Q: The target is a Type II toxin-antitoxin system HigB family toxin from Deinococcus.

Target sequence: MNVITSATLRRVQAEYPDAAAALEEWHTIVRRSTFANFAEIRDAFATASWVGPDYVIFNIRGNHYRLITRVNFPYQSFFLKHFLTHTEYDHWEP

Starting nanobody, numbered sequentially: QVQLVESGGGLVQPGGSLRLSCAASGFTFRKSDMNWVRQPPGKGLEWVSDISHFLGFRTYVDSVEGRFTIIRDNDKKMVYLQMTSLKTEDTAVYYCAKDVFPDGVPDLNHEGQGTQVTVSS

A: All structures and binding outcomes here are computed predictions, not measurements.

Q: What does the first step, H53Y+D103P, do?

A: The binder's His53 hydrogen-bonds to the backbone of target Glu93, while its Asp103 touches target Tyr75 and hydrogen-bonds to Ser77. The pair brings a predicted gain and becomes the baseline. Tyr53 keeps the Glu93 bond and adds one to target Trp92; Pro103 stays against Tyr75 without the Ser77 bond. Proline may steady the loop, but this step cannot separate the mutations.

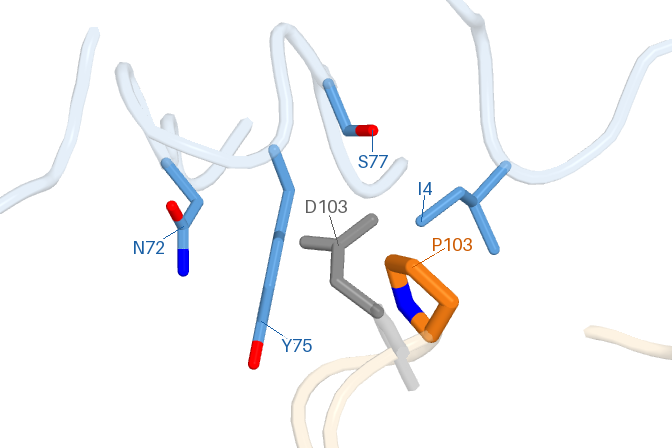
D103P near target Tyr75 and Ser77, with the old side chain gray, the new one orange and target residues blue. In every panel, a dashed line is a polar contact in that particular model; the text goes by what most predictions agree on, which may be fewer bonds.

Q: How does T59M compare?

A: Thr59 rests against target Thr8 and Phe79. Methionine ranks far lower. It also reaches target Leu80, but the binder's Trp47 and Pro102 lose target Ile4, and its Tyr60 loses a hydrogen bond to Thr8. The longer side chain may push the surfaces apart.

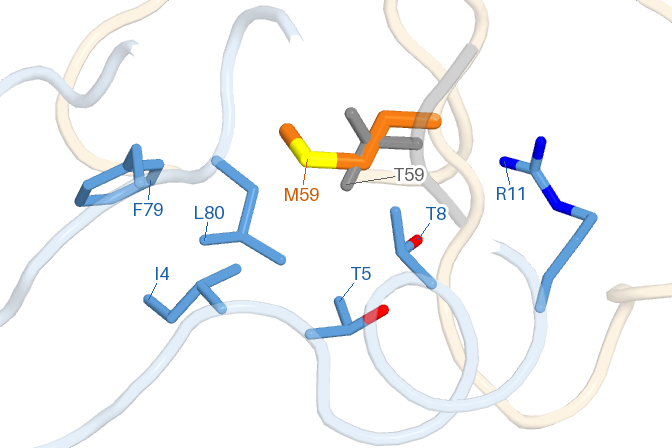
T59M beside target Thr8, Phe79 and Leu80.

Q: And F54Q?

A: Phe54 nestles among target His82, Leu84, His91 and Trp92, its backbone hydrogen-bonding to His82. The result is a large predicted loss. Glutamine trades those contacts for target Glu93, while binder Tyr53 and Leu55 lose their links to target Trp92 and Glu88. A polar amide probably cannot replace a ring in this largely aromatic patch.

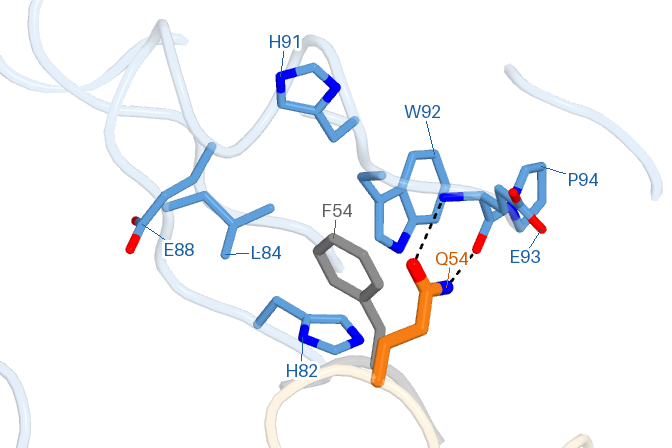
F54Q with target His82, Leu84, His91, Trp92 and Glu93.

Q: What happens with G104V?

A: Gly104 only grazes target Tyr75. The ranking is about the same, so the baseline stays. Valine finds no lasting contact, suggesting that this position lies at the interface's edge.

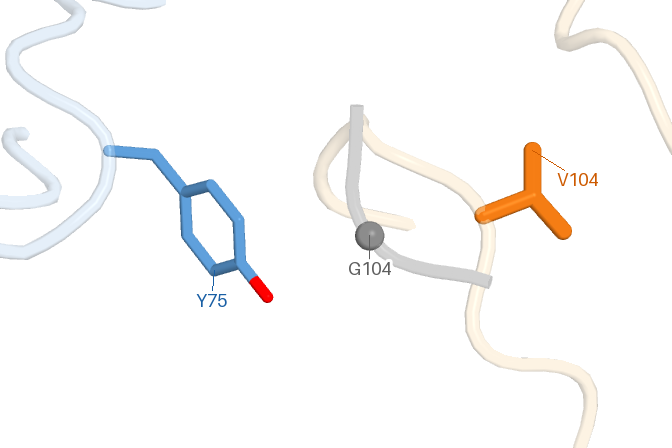
G104V and target Tyr75.

Q: What about Y53H+G104L?

A: Tyr53 hydrogen-bonds to target Trp92 and the Glu93 backbone, and Gly104 skims target Tyr75. The calculation has no clear preference, and neither mutation is kept. His53 merely brushes target Glu93 and Pro94, and Leu104 has no steady partner. The tyrosine's hydrogen bonds therefore look dispensable.

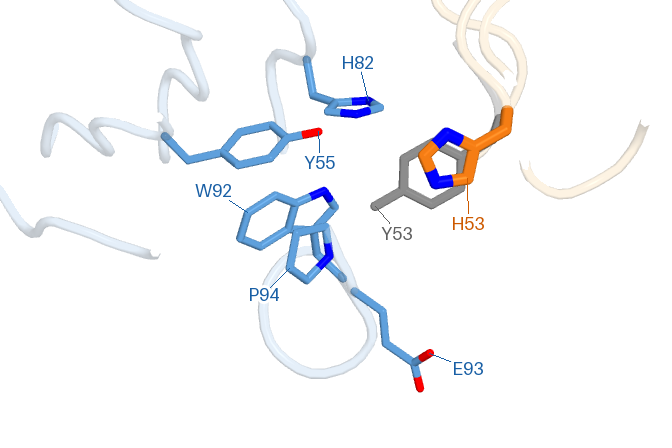
Y53H near target Trp92, Glu93 and Pro94.

Q: How does D33E+S52L fare?

A: Asp33 forms a salt bridge with target Lys81, and Ser52 lightly touches that lysine and His82. This variant is a much poorer predicted binder. It has no reliable placement on the target, so new contacts cannot be read. Both side chains grow and might crowd Lys81, but either could be responsible.

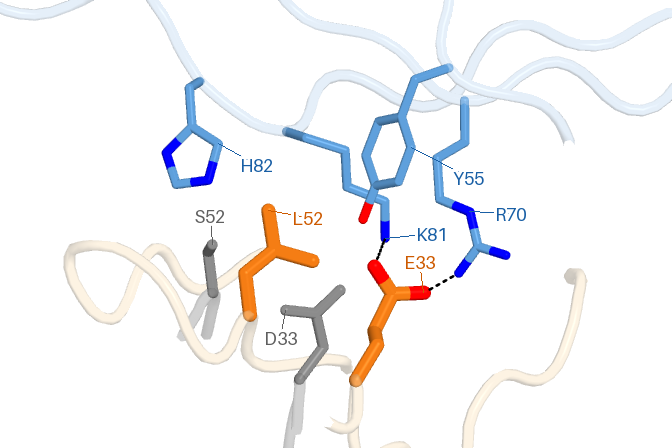
D33E+S52L with target Tyr55, Arg70, Lys81 and His82.

Q: And G104L by itself?

A: Gly104 again starts with just a glancing contact to target Tyr75. Predicted binding is essentially unchanged, and glycine stays. Leucine now lies against Tyr75, to no evident benefit. Since this variant performs similarly with histidine or tyrosine at binder position 53, D103P probably supplies most of the first step's gain.

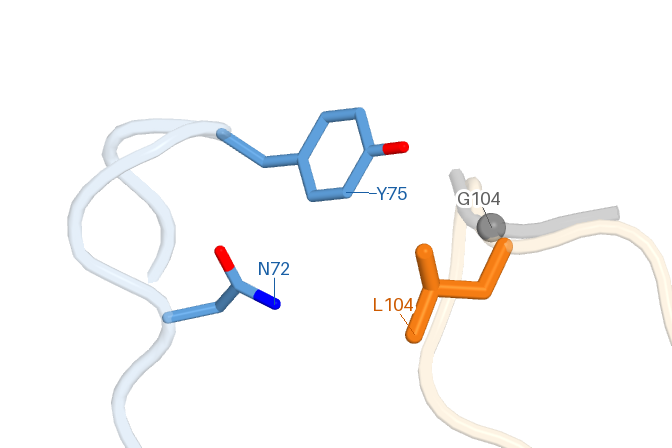
G104L beside target Asn72 and Tyr75.

Q: What does D50G do?

A: Asp50 touches target Phe79 and makes a salt bridge with Lys81. Glycine is strongly disfavored by the calculation. No dependable bound arrangement emerges. Removing the side chain takes away both packing and a negative charge facing the lysine, which plausibly explains the loss.

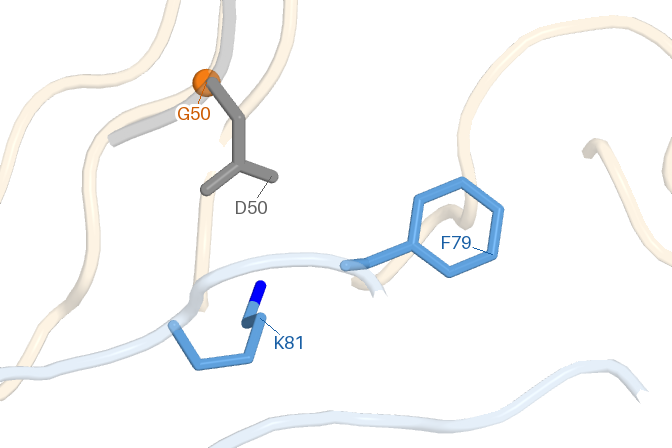
D50G with target Phe79 and Lys81.

Q: Where does S52K rank?

A: Ser52 sits just within reach of target Lys81 and His82. Lysine ranks far below the baseline, and the binding geometry becomes uncertain. It could repel Lys81, though the loss with the earlier pair containing S52L suggests that size may matter too.

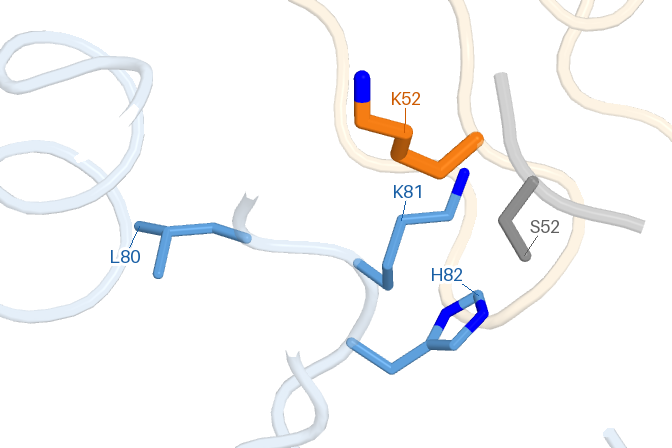
S52K near target Leu80, Lys81 and His82.

Q: What comes of P102L?

A: Pro102 fits against target Ile4 and Phe79. A large predicted loss follows. Leucine meets target Asn72 and Tyr75 instead, and binder Pro103 loses Tyr75. Proline's compact, rigid ring probably holds a loop shape that another hydrophobic residue need not preserve.

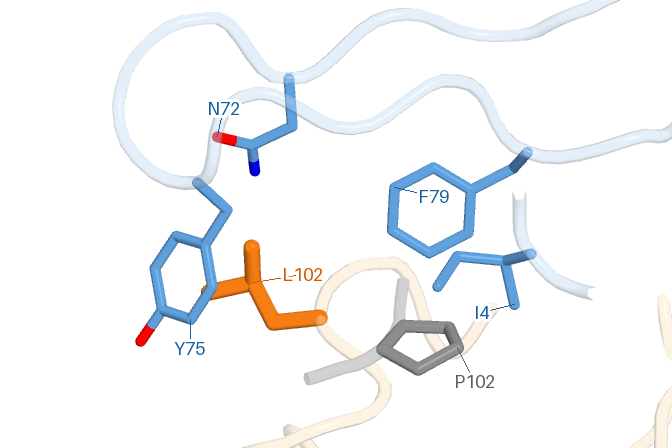
P102L among target Ile4, Asn72, Tyr75 and Phe79.

Q: And V100I+P103F?

A: Val100 has marginal contact with target Phe79, and Pro103 leans on target Tyr75. The pair ranks about level with the baseline and is not adopted. Ile100 remains peripheral, while Phe103 spreads across target Ile4, Tyr75 and Ser77. Binder Asp62 gains a hydrogen bond to target Thr5, and binder Tyr53 loses its bond to target Trp92. Broader contact alone does not guarantee a predicted gain.

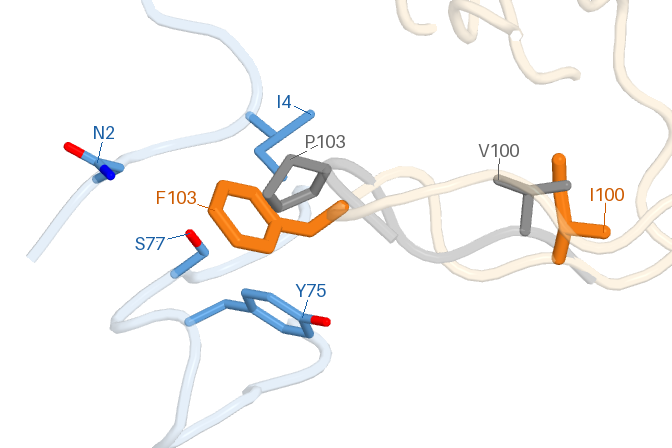
V100I+P103F with target Ile4, Tyr75 and Ser77.

Q: How about R58W+P102L?

A: Arg58 hydrogen-bonds through its backbone to target Arg11, and Pro102 contacts target Ile4 and Phe79. The calculation heavily disfavors the combination, which has no trustworthy docked position. P102L is already damaging alone, so the tryptophan's effect is unknown.

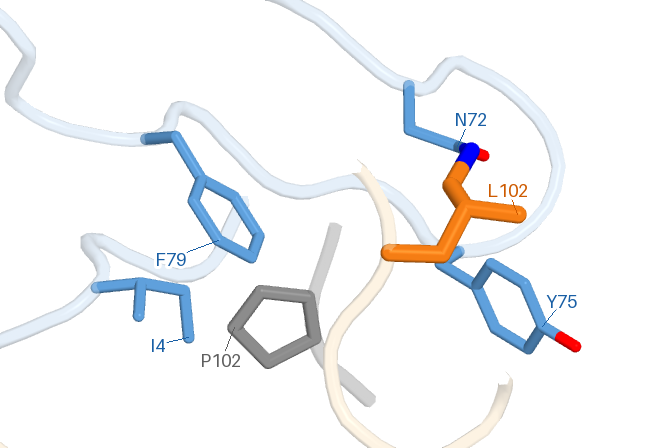
P102L, one mutation of the pair, with target Ile4, Asn72, Tyr75 and Phe79.

Q: What does R58D change?

A: Arg58's contact is that backbone bond to target Arg11. Aspartate makes a poorer predicted binder. It keeps the bond and even adds a salt bridge with Arg11, but binder Thr59 loses target Phe79. An exposed charge pair, competing with water, may be worth less than the lost packing.

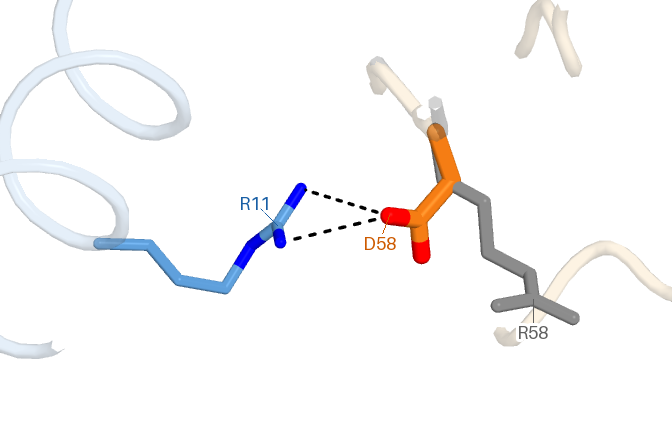
R58D and target Arg11.

Q: What happens with F57L?

A: Phe57 lies among target Thr8, Val12, Leu80, Lys81 and His82. Leucine gives a large predicted gain and joins the baseline. It retains these partners and adds a backbone-to-backbone hydrogen bond with Lys81. Binder Asp33 and Ser52 now press against that lysine, with Ser52 also bonding to its backbone. Binder Phe54 gives up packing against His82, and binder Tyr60 its bonds to target Thr5 and Thr8. The smaller hydrophobic side chain likely lets the binder settle closer to the target's strand.

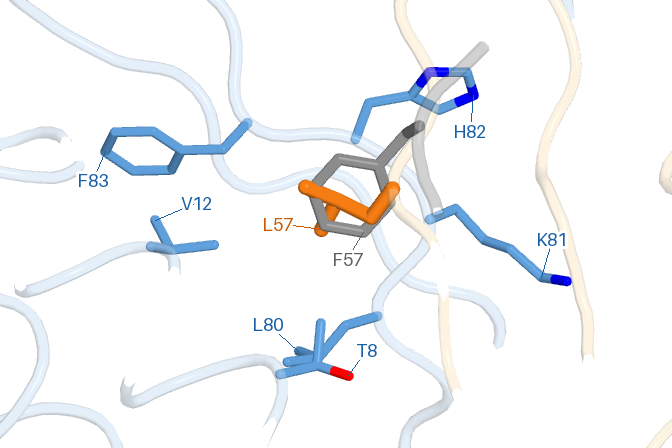
F57L among target Thr8, Val12, Leu80, Lys81 and His82.

Q: How does D33P do on that baseline?

A: Asp33 both rests against target Lys81 and pairs with its charge. Proline ranks much lower, leaving no convincing model of the complex. It removes the charge and may distort the loop. Together with the earlier pair containing D33E, this hints that both charge and geometry matter.

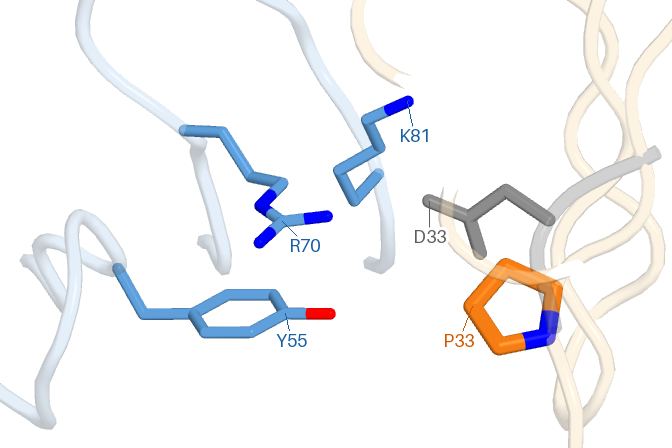
D33P near target Tyr55, Arg70 and Lys81.

Q: And F101L?

A: Phe101 spans target Ile4, Arg70, Val71, Asn72, Tyr75, Ser77 and Phe79. The mutation is a predicted loss. Of those, leucine reaches only Arg70, Asn72 and Phe79. Elsewhere, binder Ser52 gains a hydrogen bond to target Lys81, and binder Tyr60 loses target Arg11. This broad surface seems to need the whole ring, unlike the site around binder position 57.

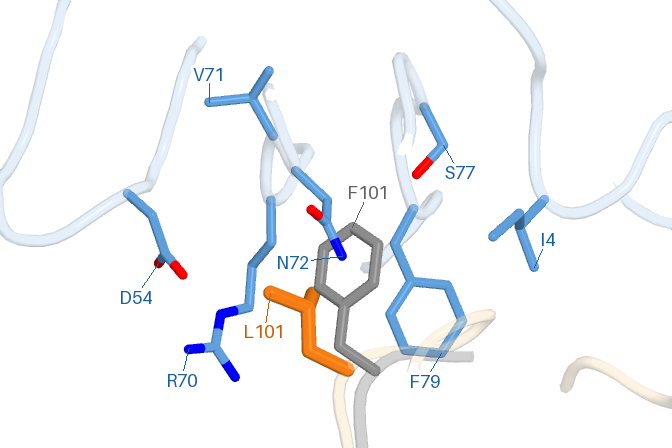
F101L with target Ile4, Arg70, Val71, Asn72, Ser77 and Phe79.

Q: What is the effect of T59P?

A: Thr59 still contacts target Thr8 and Phe79. The proline variant is a far poorer predicted binder. It keeps both contacts, and new ones appear elsewhere, including backbone bonds from binder Leu55 and Leu57 to target His82 and Arg11. However, binder Asp33 and Ser52 lose their close fit against target Lys81, including Ser52's bond to its backbone. As with methionine, replacing threonine seems to disturb the surrounding interface.

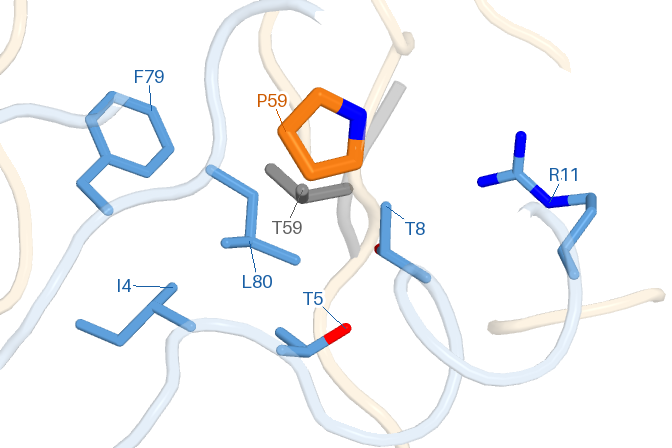
T59P beside target Thr8, Arg11 and Phe79.

Q: Which design is best overall?

A: The one carrying H53Y+F57L+D103P, which ranks far higher than the start and has a confidently predicted interface.

Final sequence: QVQLVESGGGLVQPGGSLRLSCAASGFTFRKSDMNWVRQPPGKGLEWVSDISYFLGLRTYVDSVEGRFTIIRDNDKKMVYLQMTSLKTEDTAVYYCAKDVFPPGVPDLNHEGQGTQVTVSS

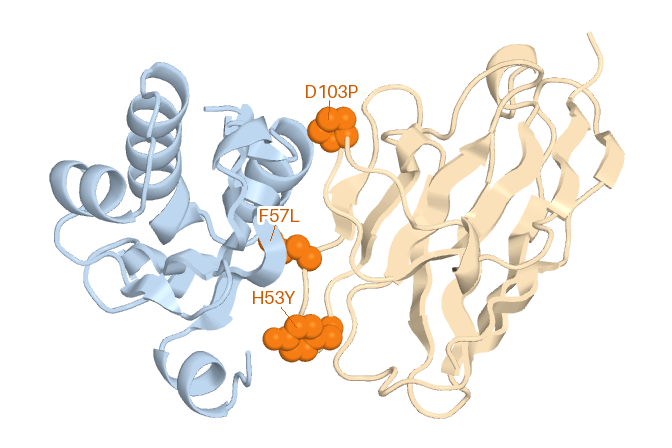
The final complex, with the target pale blue, the binder pale orange and side chains that differ from the start as orange spheres.

Q: What does this target want from a binder?

A: The predictions favor a close fit around target Lys81: aspartates at binder positions 33 and 50 to meet its charge, a small serine at 52, and leucine at 57 to allow backbone pairing. Threonine at 59 appears to support that fit.

On either side, they favor phenylalanine at binder position 54, against target Leu84, His91 and Trp92, and at 101, across the surface around target Ile4, Asn72 and Phe79. Proline is preferred at binder position 102, while 103 accepts proline or phenylalanine against target Tyr75. Binder positions 53, 100 and 104 tolerate the substitutions tried.

The predictions argue against removing either aspartate, putting bulk or positive charge at 52, glutamine at 54, aspartate at 58, methionine or proline at 59, and leucine at 101 or 102.